Q: Which surface does this nanobody cover on its target, an ANTAR domain-containing protein from unclassified Caudoviricetes?

Target: MGGPVSQVLPASHDKGASRMTDTLTTELRAKAELDEICKRLDSAGLLVAEIRGHLLVGNIEAAMAVARKADLDLTRALSGVIRIISELDQHNGR

Starting nanobody: QVQLQESGGGLVQAGGSLRLSCKASGISVSSANMTWYRQAPGKERELVALIDSLGSASTVDSVKGRFTISRDNVQNTVYLEMNNLKPEDTAVYYCNAQRNFGLDDYWGQGTQVTVSS

Computed backbone of the complex, before any changes:
């Protein structure tokens, strides 16, 4: 009469592998979000500089178009930074 | 290193046409504020035309309808198509690229355009 067969404990297996996978996924998301923020800031800087050229020749319509796009990019970059701050606050203090 | 190389200038009779090219290296023309300027002897350098990052162009009134600025992102080149040239268009034409809030400001060496009557 044989004794019971040993079993694999899922909790010990899941803890180590799950934390490593979650950490890598979190780093990939943060990198992608920071890259997007930097792209938006670069775009906004270029667009803001373009306003002056259009104004110099009196092209108000083009000046407004680049200004509106710059506003959108700056707003999206700010929203991205606010999300990062919120995530860090939750991690740090709850 | 960023370099801008203008070409396409020369001597042309009034009413003629030229196309100037500004070939860029070390910077993408789609990621910079690209502008053509000109400077006639004894005069200040003046803006002629610009093309923004959205693809919209602006030209000064004195060349409106005669000059067209365009951009080729594959060749990394900006063009100034000049038609119905007049003696007052005689100048050295310069290509300018700006980025990084104007902190990066690059100029070509210029190309001479001479329009004879």
């Amino acid at each position: 009469m044989g004794g019971p067969v040993s079993q694999v404990l899922p909790a010990s297996h899941d803890k180590g592998a799950s934390r490593m996978t979650d950490t890598l996924t979190t780093e990939l998301r943060a990198k992608a979000e920071l890259d997007e923020i930097c792209k938006r800031l670069d775009s906004a800087g270029l667009l803001v500089a373009e306003i002056r050229g259009h104004l110099l020749v009196g092209n108000i319509e083009a000046a407004m178009a680049v200004a509106r796009k710059a506003d959108l990019d700056l707003t999206r970059a700010l929203s991205g930074v606010i999300r990062i701050i919120s995530e860090l606050d939750q991690h740090n203090g709850r | 290193q960023v370099q801008l190389q203008e070409s396409g200038g020369g001597l042309v009779q009034a009413g003629g046409s030229l196309r100037l090219s500004c070939k860029a290296s070390g910077i993408s023309v789609s990621s910079a504020n690209m502008t053509w300027y000109r400077q006639a002897p004894g005069k200040e350098r003046e803006l002629v035309a610009l093309i923004d990052s959205l693809g919209s162009a602006s030209t000064v009134d004195s060349v409106k309808g005669r000059f067209t600025i365009s951009r080729d992102n594959v060749q990394n080149t900006v063009y100034l198509e000049m038609n119905n040239l007049k003696p007052e268009d005689t100048a050295v034409y310069y290509c300018n690229a700006q980025r990084n809030f104007g902190l990066d400001d690059y100029w070509g060496q210029g190309t001479q355009v001479t329009v004879s009557s």

A: It covers a mostly helical patch, with CDR2 around target E50 and H54, CDR1 beside E50 and CDR3 against G45. Numbering is sequential along each chain. The structures, and every verdict on whether binding rises, falls or holds, come from computation and not from measurement.

Q: What does A32Y+S53I+S58N do to the nanobody?

A: Binder A32 grazes target L46 and E50, S53 hydrogen-bonds to E50, and S58 to H54 and N59. The design is less likely to bind, by the model, and has no reliable pose. Losing the serines' bonds may contribute.

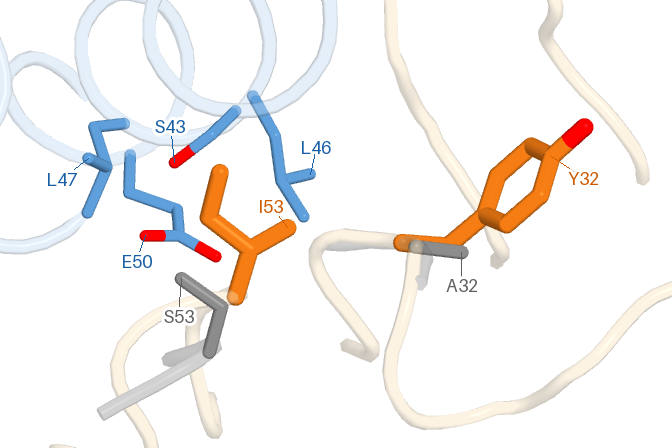
S53I and A32Y overlaid on the parent pose near target L46 and E50, with old side chains gray, new ones orange and target residues blue. These views use one predicted model apiece and draw its polar contacts as dashes; the discussion ignores those that don't recur across predictions.

Q: And S31T+D52E+L54K?

A: Binder S31 brushes target L46, D52 hydrogen-bonds to H54, and L54 rests on target L47, A65, V66 and K69. This is a predicted loss. The pose is uncertain, but glutamate near target E50 and lysine near K69 could both be repelled.

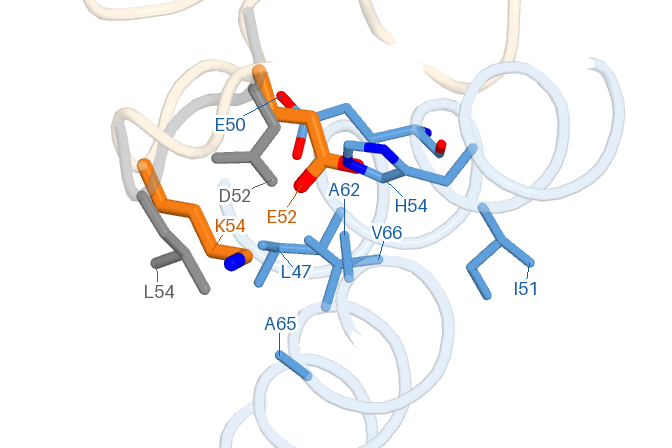
D52E and L54K overlaid on the parent pose near target E50, H54 and V66.

Q: What about A32V+D52L+S58V?

A: Binder A32 makes only light contact, while D52 and S58 both hydrogen-bond to target H54. The substitutions are expected to hurt. No dependable pose emerges, perhaps because hydrocarbon side chains cannot supply those bonds.

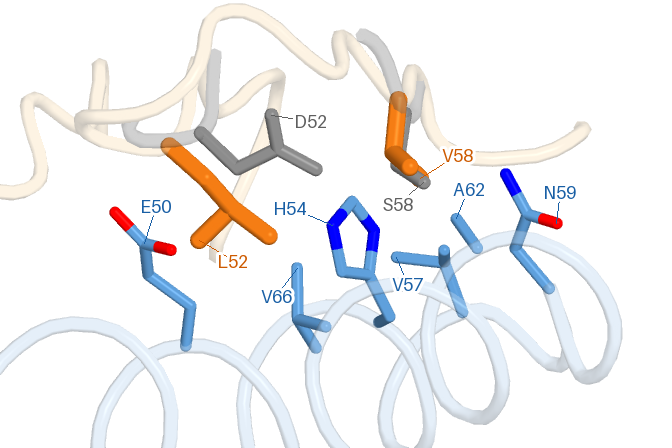
D52L and S58V overlaid on the parent pose near target E50, H54 and N59.

Q: How does A32Y+L50T+S58H fare?

A: Besides A32 and S58, this changes binder L50, which lies against target G53 and H54. The modelled interface deteriorates, leaving the placement unclear. Threonine may cover that patch poorly, and histidine may not fit the serine's space.

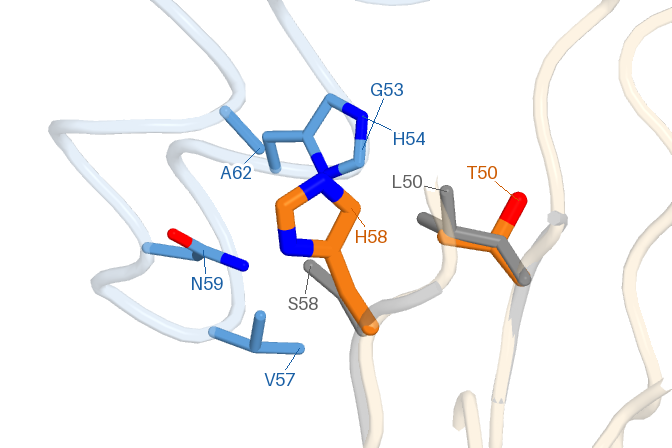
S58H and L50T overlaid on the parent pose near target G53, H54 and N59.

Q: And S31K+A57T?

A: Binder S31 skims target L46, and A57 skims H54 and N59. The pair is predicted to be tolerated without gain, so the parent sequence stays. K31 remains peripheral, and T57 adds a backbone hydrogen bond with target N59, to no evident benefit.

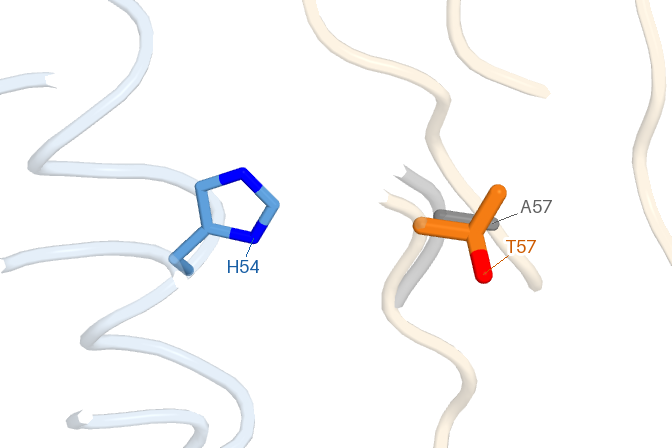
A57T beside target H54.

Q: What happens with L50F+S53T+S58R?

A: Binder L50 covers target G53 and H54, and the serines bond to E50, H54 and N59. The design is predicted to be damaging and lacks a trustworthy pose. All three side chains grow, so crowding is plausible.

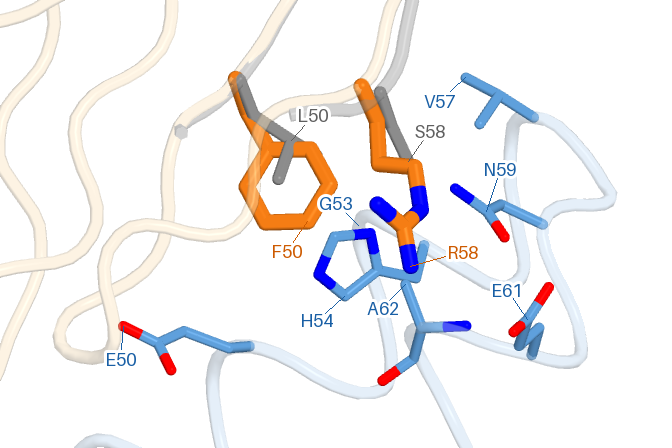
S58R and L50F overlaid on the parent pose near target G53, H54 and N59.

Q: And A32W+L50P?

A: Binder A32 lightly meets target L46 and E50, and L50 sits on G53 and H54. The model makes binding less likely and finds no clear pose. Proline may distort the strand, or tryptophan may be too large.

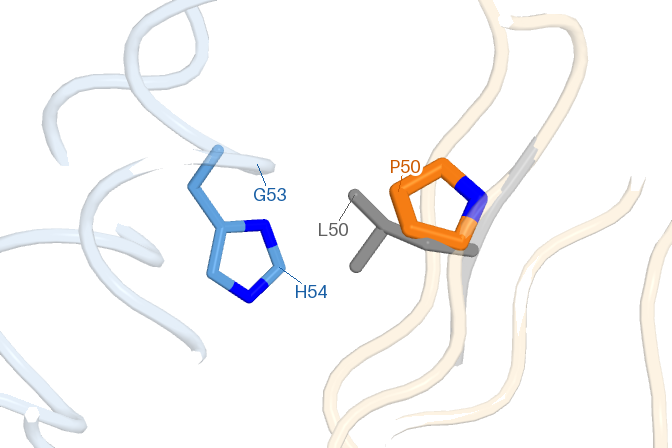
L50P overlaid on the parent pose near target G53 and H54.

Q: What of A32Y+L54M+F101S?

A: Along with A32, this replaces binder L54, near target V66, and F101, against target G45. A loss is predicted. The new contacts are uncertain, though serine gives up much of phenylalanine's nonpolar surface.

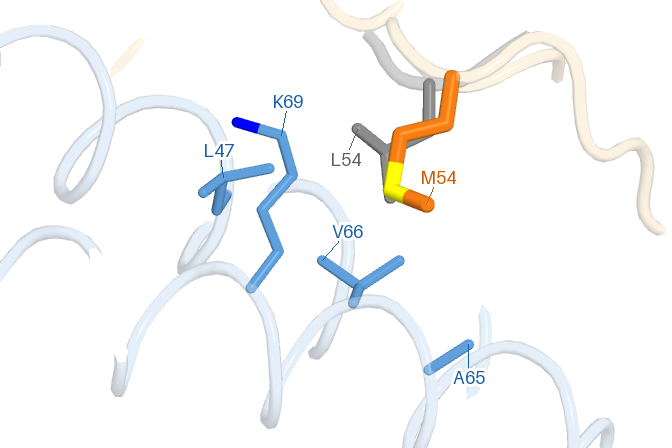
L54M among target L47, A65, V66 and K69.

Q: And A32S+L54F?

A: Binder A32 is at the margin, while L54 nestles among target L47, A65, V66 and K69. This too is expected to hurt, with no settled pose. The ring may fit poorly, but neither substitution is tested alone.

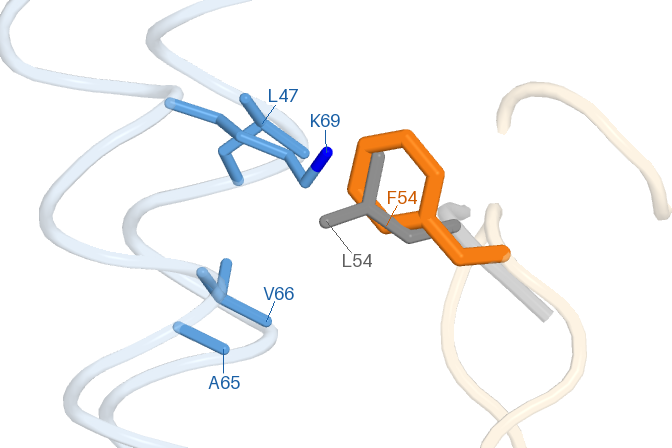
L54F among target L47, A65, V66 and K69.

Q: What does S28P+N33L do?

A: Binder S28 has no lasting target contact, and N33 leans on target E50. This is a large predicted gain, and the design becomes the parent sequence. L33 contacts target A49 as well as E50. Binder L47 and S58 now meet target V57, and F101 reaches A44, while D52 leaves V66. Leucine plausibly suits alanine's nonpolar surface, but proline may also stiffen CDR1, so the credit cannot be divided.

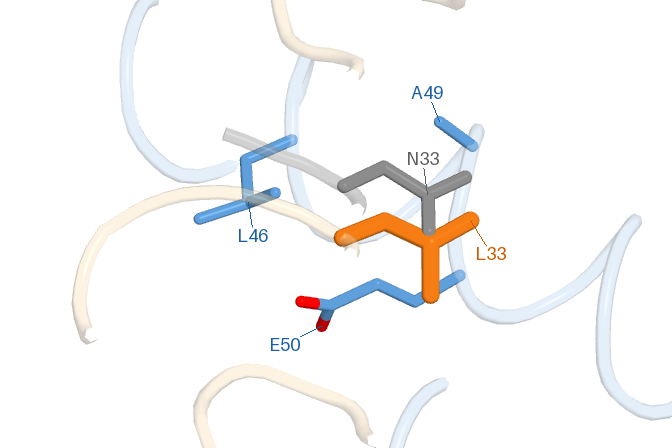
N33L beside target L46, A49 and E50.

Q: And S31K+A57T+F101I?

A: Binder S31 and A57 hardly touch the target. F101 now lies on target A44, G45 and V48, with backbone hydrogen bonds to G45 and R52. The modelled interface improves, and all three substitutions join the parent sequence. I101 keeps the G45 bond and fits against G45, V48, A49 and R52. Binder T57 bonds to target N59, Q98 meets A49, and N100 meets G45. Since S31K+A57T was neutral earlier, isoleucine's fit along the helix is the likeliest cause, although the background differs.

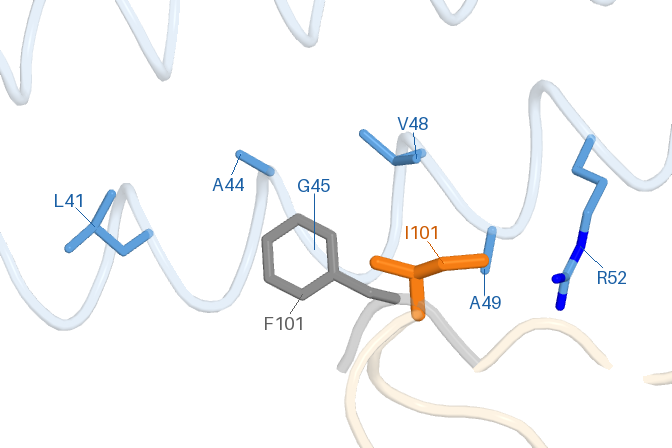
F101I beside target G45, V48, A49 and R52.

Q: How about L50Y+N100H?

A: Binder L50 contacts target G53 and H54, and N100 contacts G45. The design is far less likely to bind, by the model, and cannot be placed reliably. Glycines allow close approach, which may leave little room for rings.

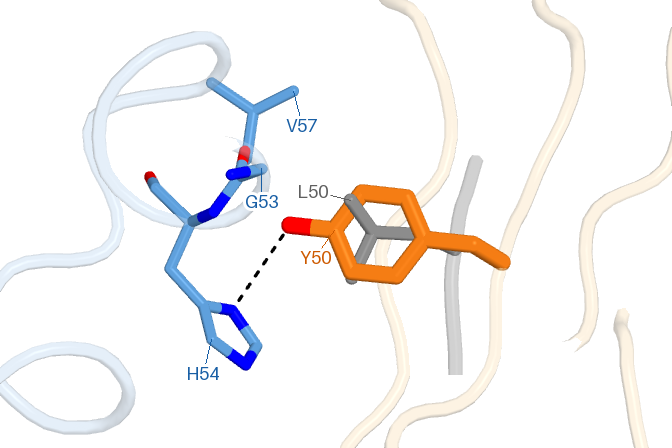
L50Y near target G53, H54 and V57.

Q: And S56D+T59W+R99S?

A: All make glancing contacts: binder S56 with target H54 and A62, T59 with V57, and R99 with D42, G45 and L46. The predicted loss is large. The replacements stay peripheral, yet binder L50, S58 and Q98 lose their packing against target H54, V57 and A49, respectively. Added negative charge may disfavor a surface bearing D42 and E50, but the local contacts explain little.

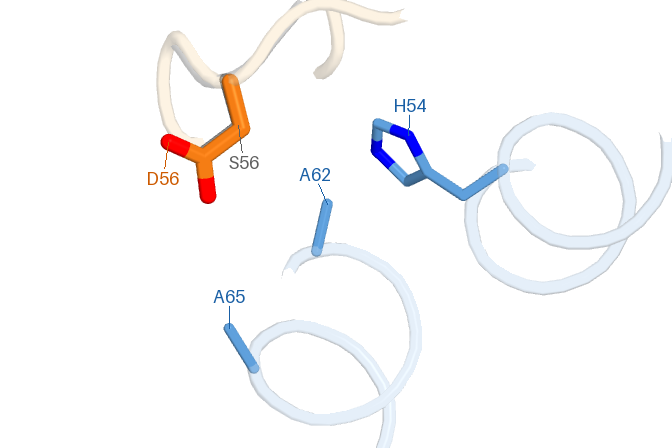
S56D near target H54, A62 and A65.

Q: What about Q98H+I101N?

A: Binder Q98 touches target A49, and I101 spans G45 to R52. The pair is predicted to be damaging. H98 keeps its contact, but N101 loses the packing and backbone bond, and N100 shifts from target G45 to D42. This suggests that position 101 needs a nonpolar side chain.

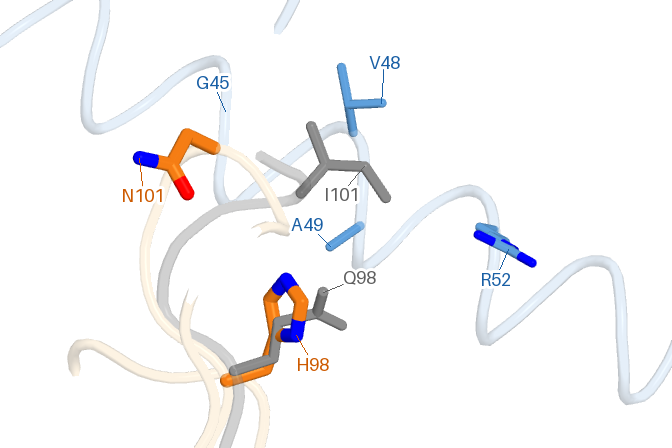
I101N and Q98H near target G45, V48, A49 and R52.

Q: And L50N+S53I+R99I?

A: Binder L50 covers target G53 and H54, S53 bonds to E50, and R99 grazes the helix near D42. The modelled interface deteriorates sharply, with no credible pose. Losing both leucine's packing and serine's hydroxyl could account for it.

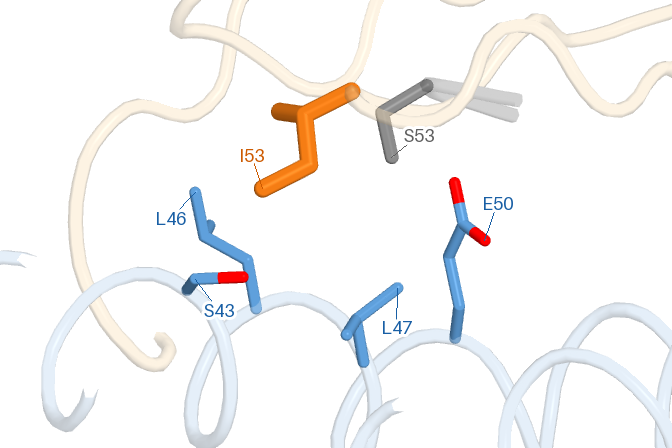
S53I near target L46, L47 and E50.

Q: How does S56K+S58T do?

A: Binder S56 brushes target H54 and A62, while S58 bonds to H54 and N59 and touches V57. The design is expected to hurt. Yet T58 keeps those bonds, K56 settles against target A62 and A65, and binder V60 reaches V57. The contacts do not explain the result.

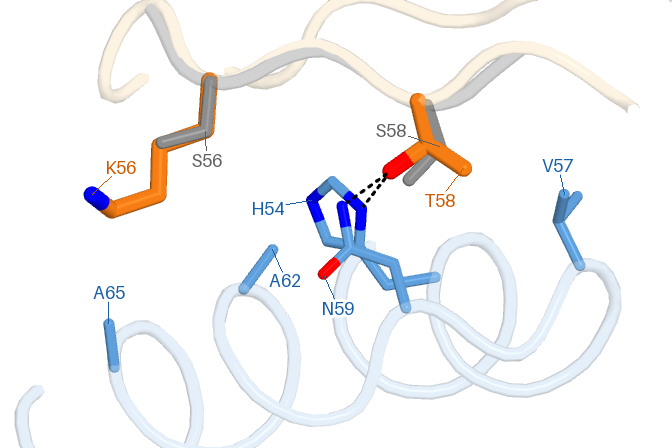
S58T and S56K near target H54, N59, A62 and A65.

Q: And L33T+L54F+T57S?

A: Binder L33 lies on target A49 and E50, L54 on V66 and K69, and T57 bonds to N59. A large loss is predicted. T33 bonds to E50 but leaves A49, F54 trades V66 for target L47, and S57 loses the N59 bond. One new hydrogen bond apparently cannot repay these losses.

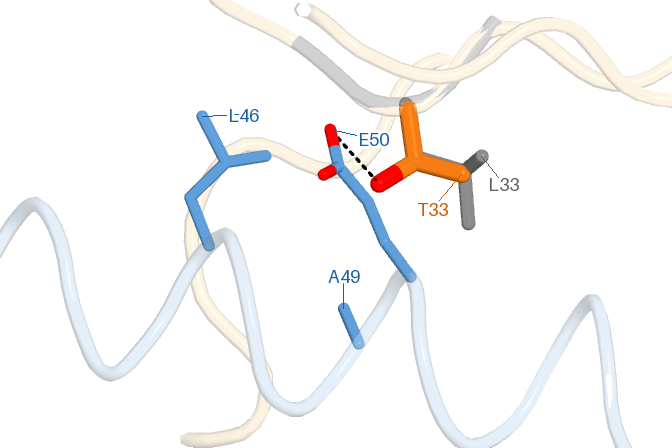
L33T beside target L46, A49 and E50.

Q: What about A32K+S56M+S58W?

A: Binder A32 and S56 touch lightly, whereas S58 bonds to target H54 and N59. By the model, binding is much less likely, and the pose is unresolved. Tryptophan probably cannot fit where serine bonds.

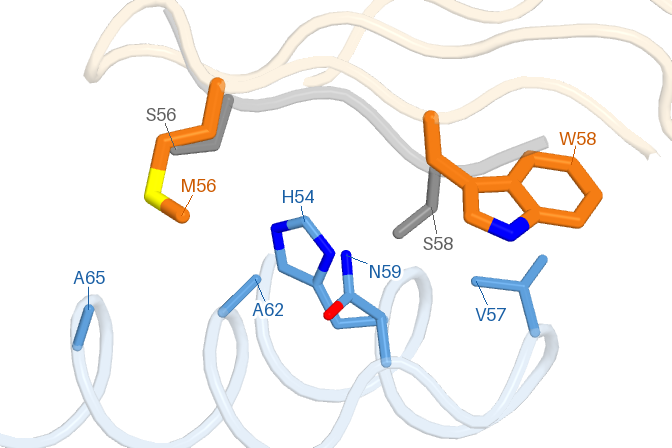
S58W and S56M near target H54, V57, N59 and A62.

Q: Which design is best overall?

A: The one carrying S28P+S31K+N33L+A57T+F101I, a large predicted gain over the start, with an interface modelled at moderate confidence.

Its sequence: QVQLQESGGGLVQAGGSLRLSCKASGIPVSKALMTWYRQAPGKERELVALIDSLGSTSTVDSVKGRFTISRDNVQNTVYLEMNNLKPEDTAVYYCNAQRNIGLDDYWGQGTQVTVSS

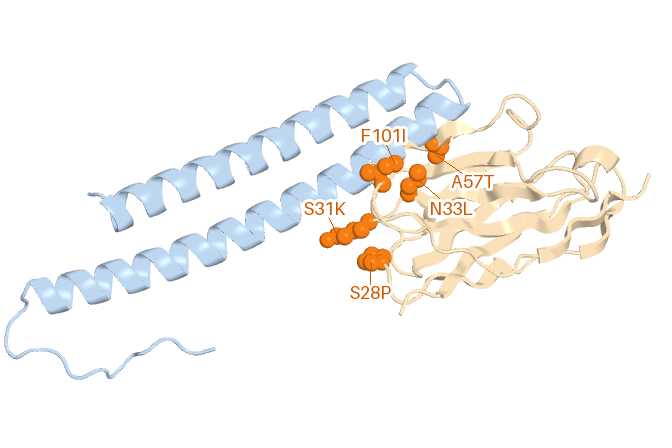
The final complex, with the target pale blue, the binder pale orange and side chains that differ from the start as orange spheres.

Q: What does this target want from a binder?

A: The predictions favor aliphatic side chains around a compact polar center. Binder L33 and I101 flank target A49, L50 covers G53 and H54, and L54 meets V66 and K69. Binder D52, S53 and S58 supply short hydrogen-bonding groups for target E50, H54 and N59, with a backbone bond from T57.

They disfavor designs that replace those central polar residues, swap out leucine at binder 50 or 54, enlarge A32, or put polar residues at 33 or 101. Because the substitutions come in groups, each positional preference remains an inference.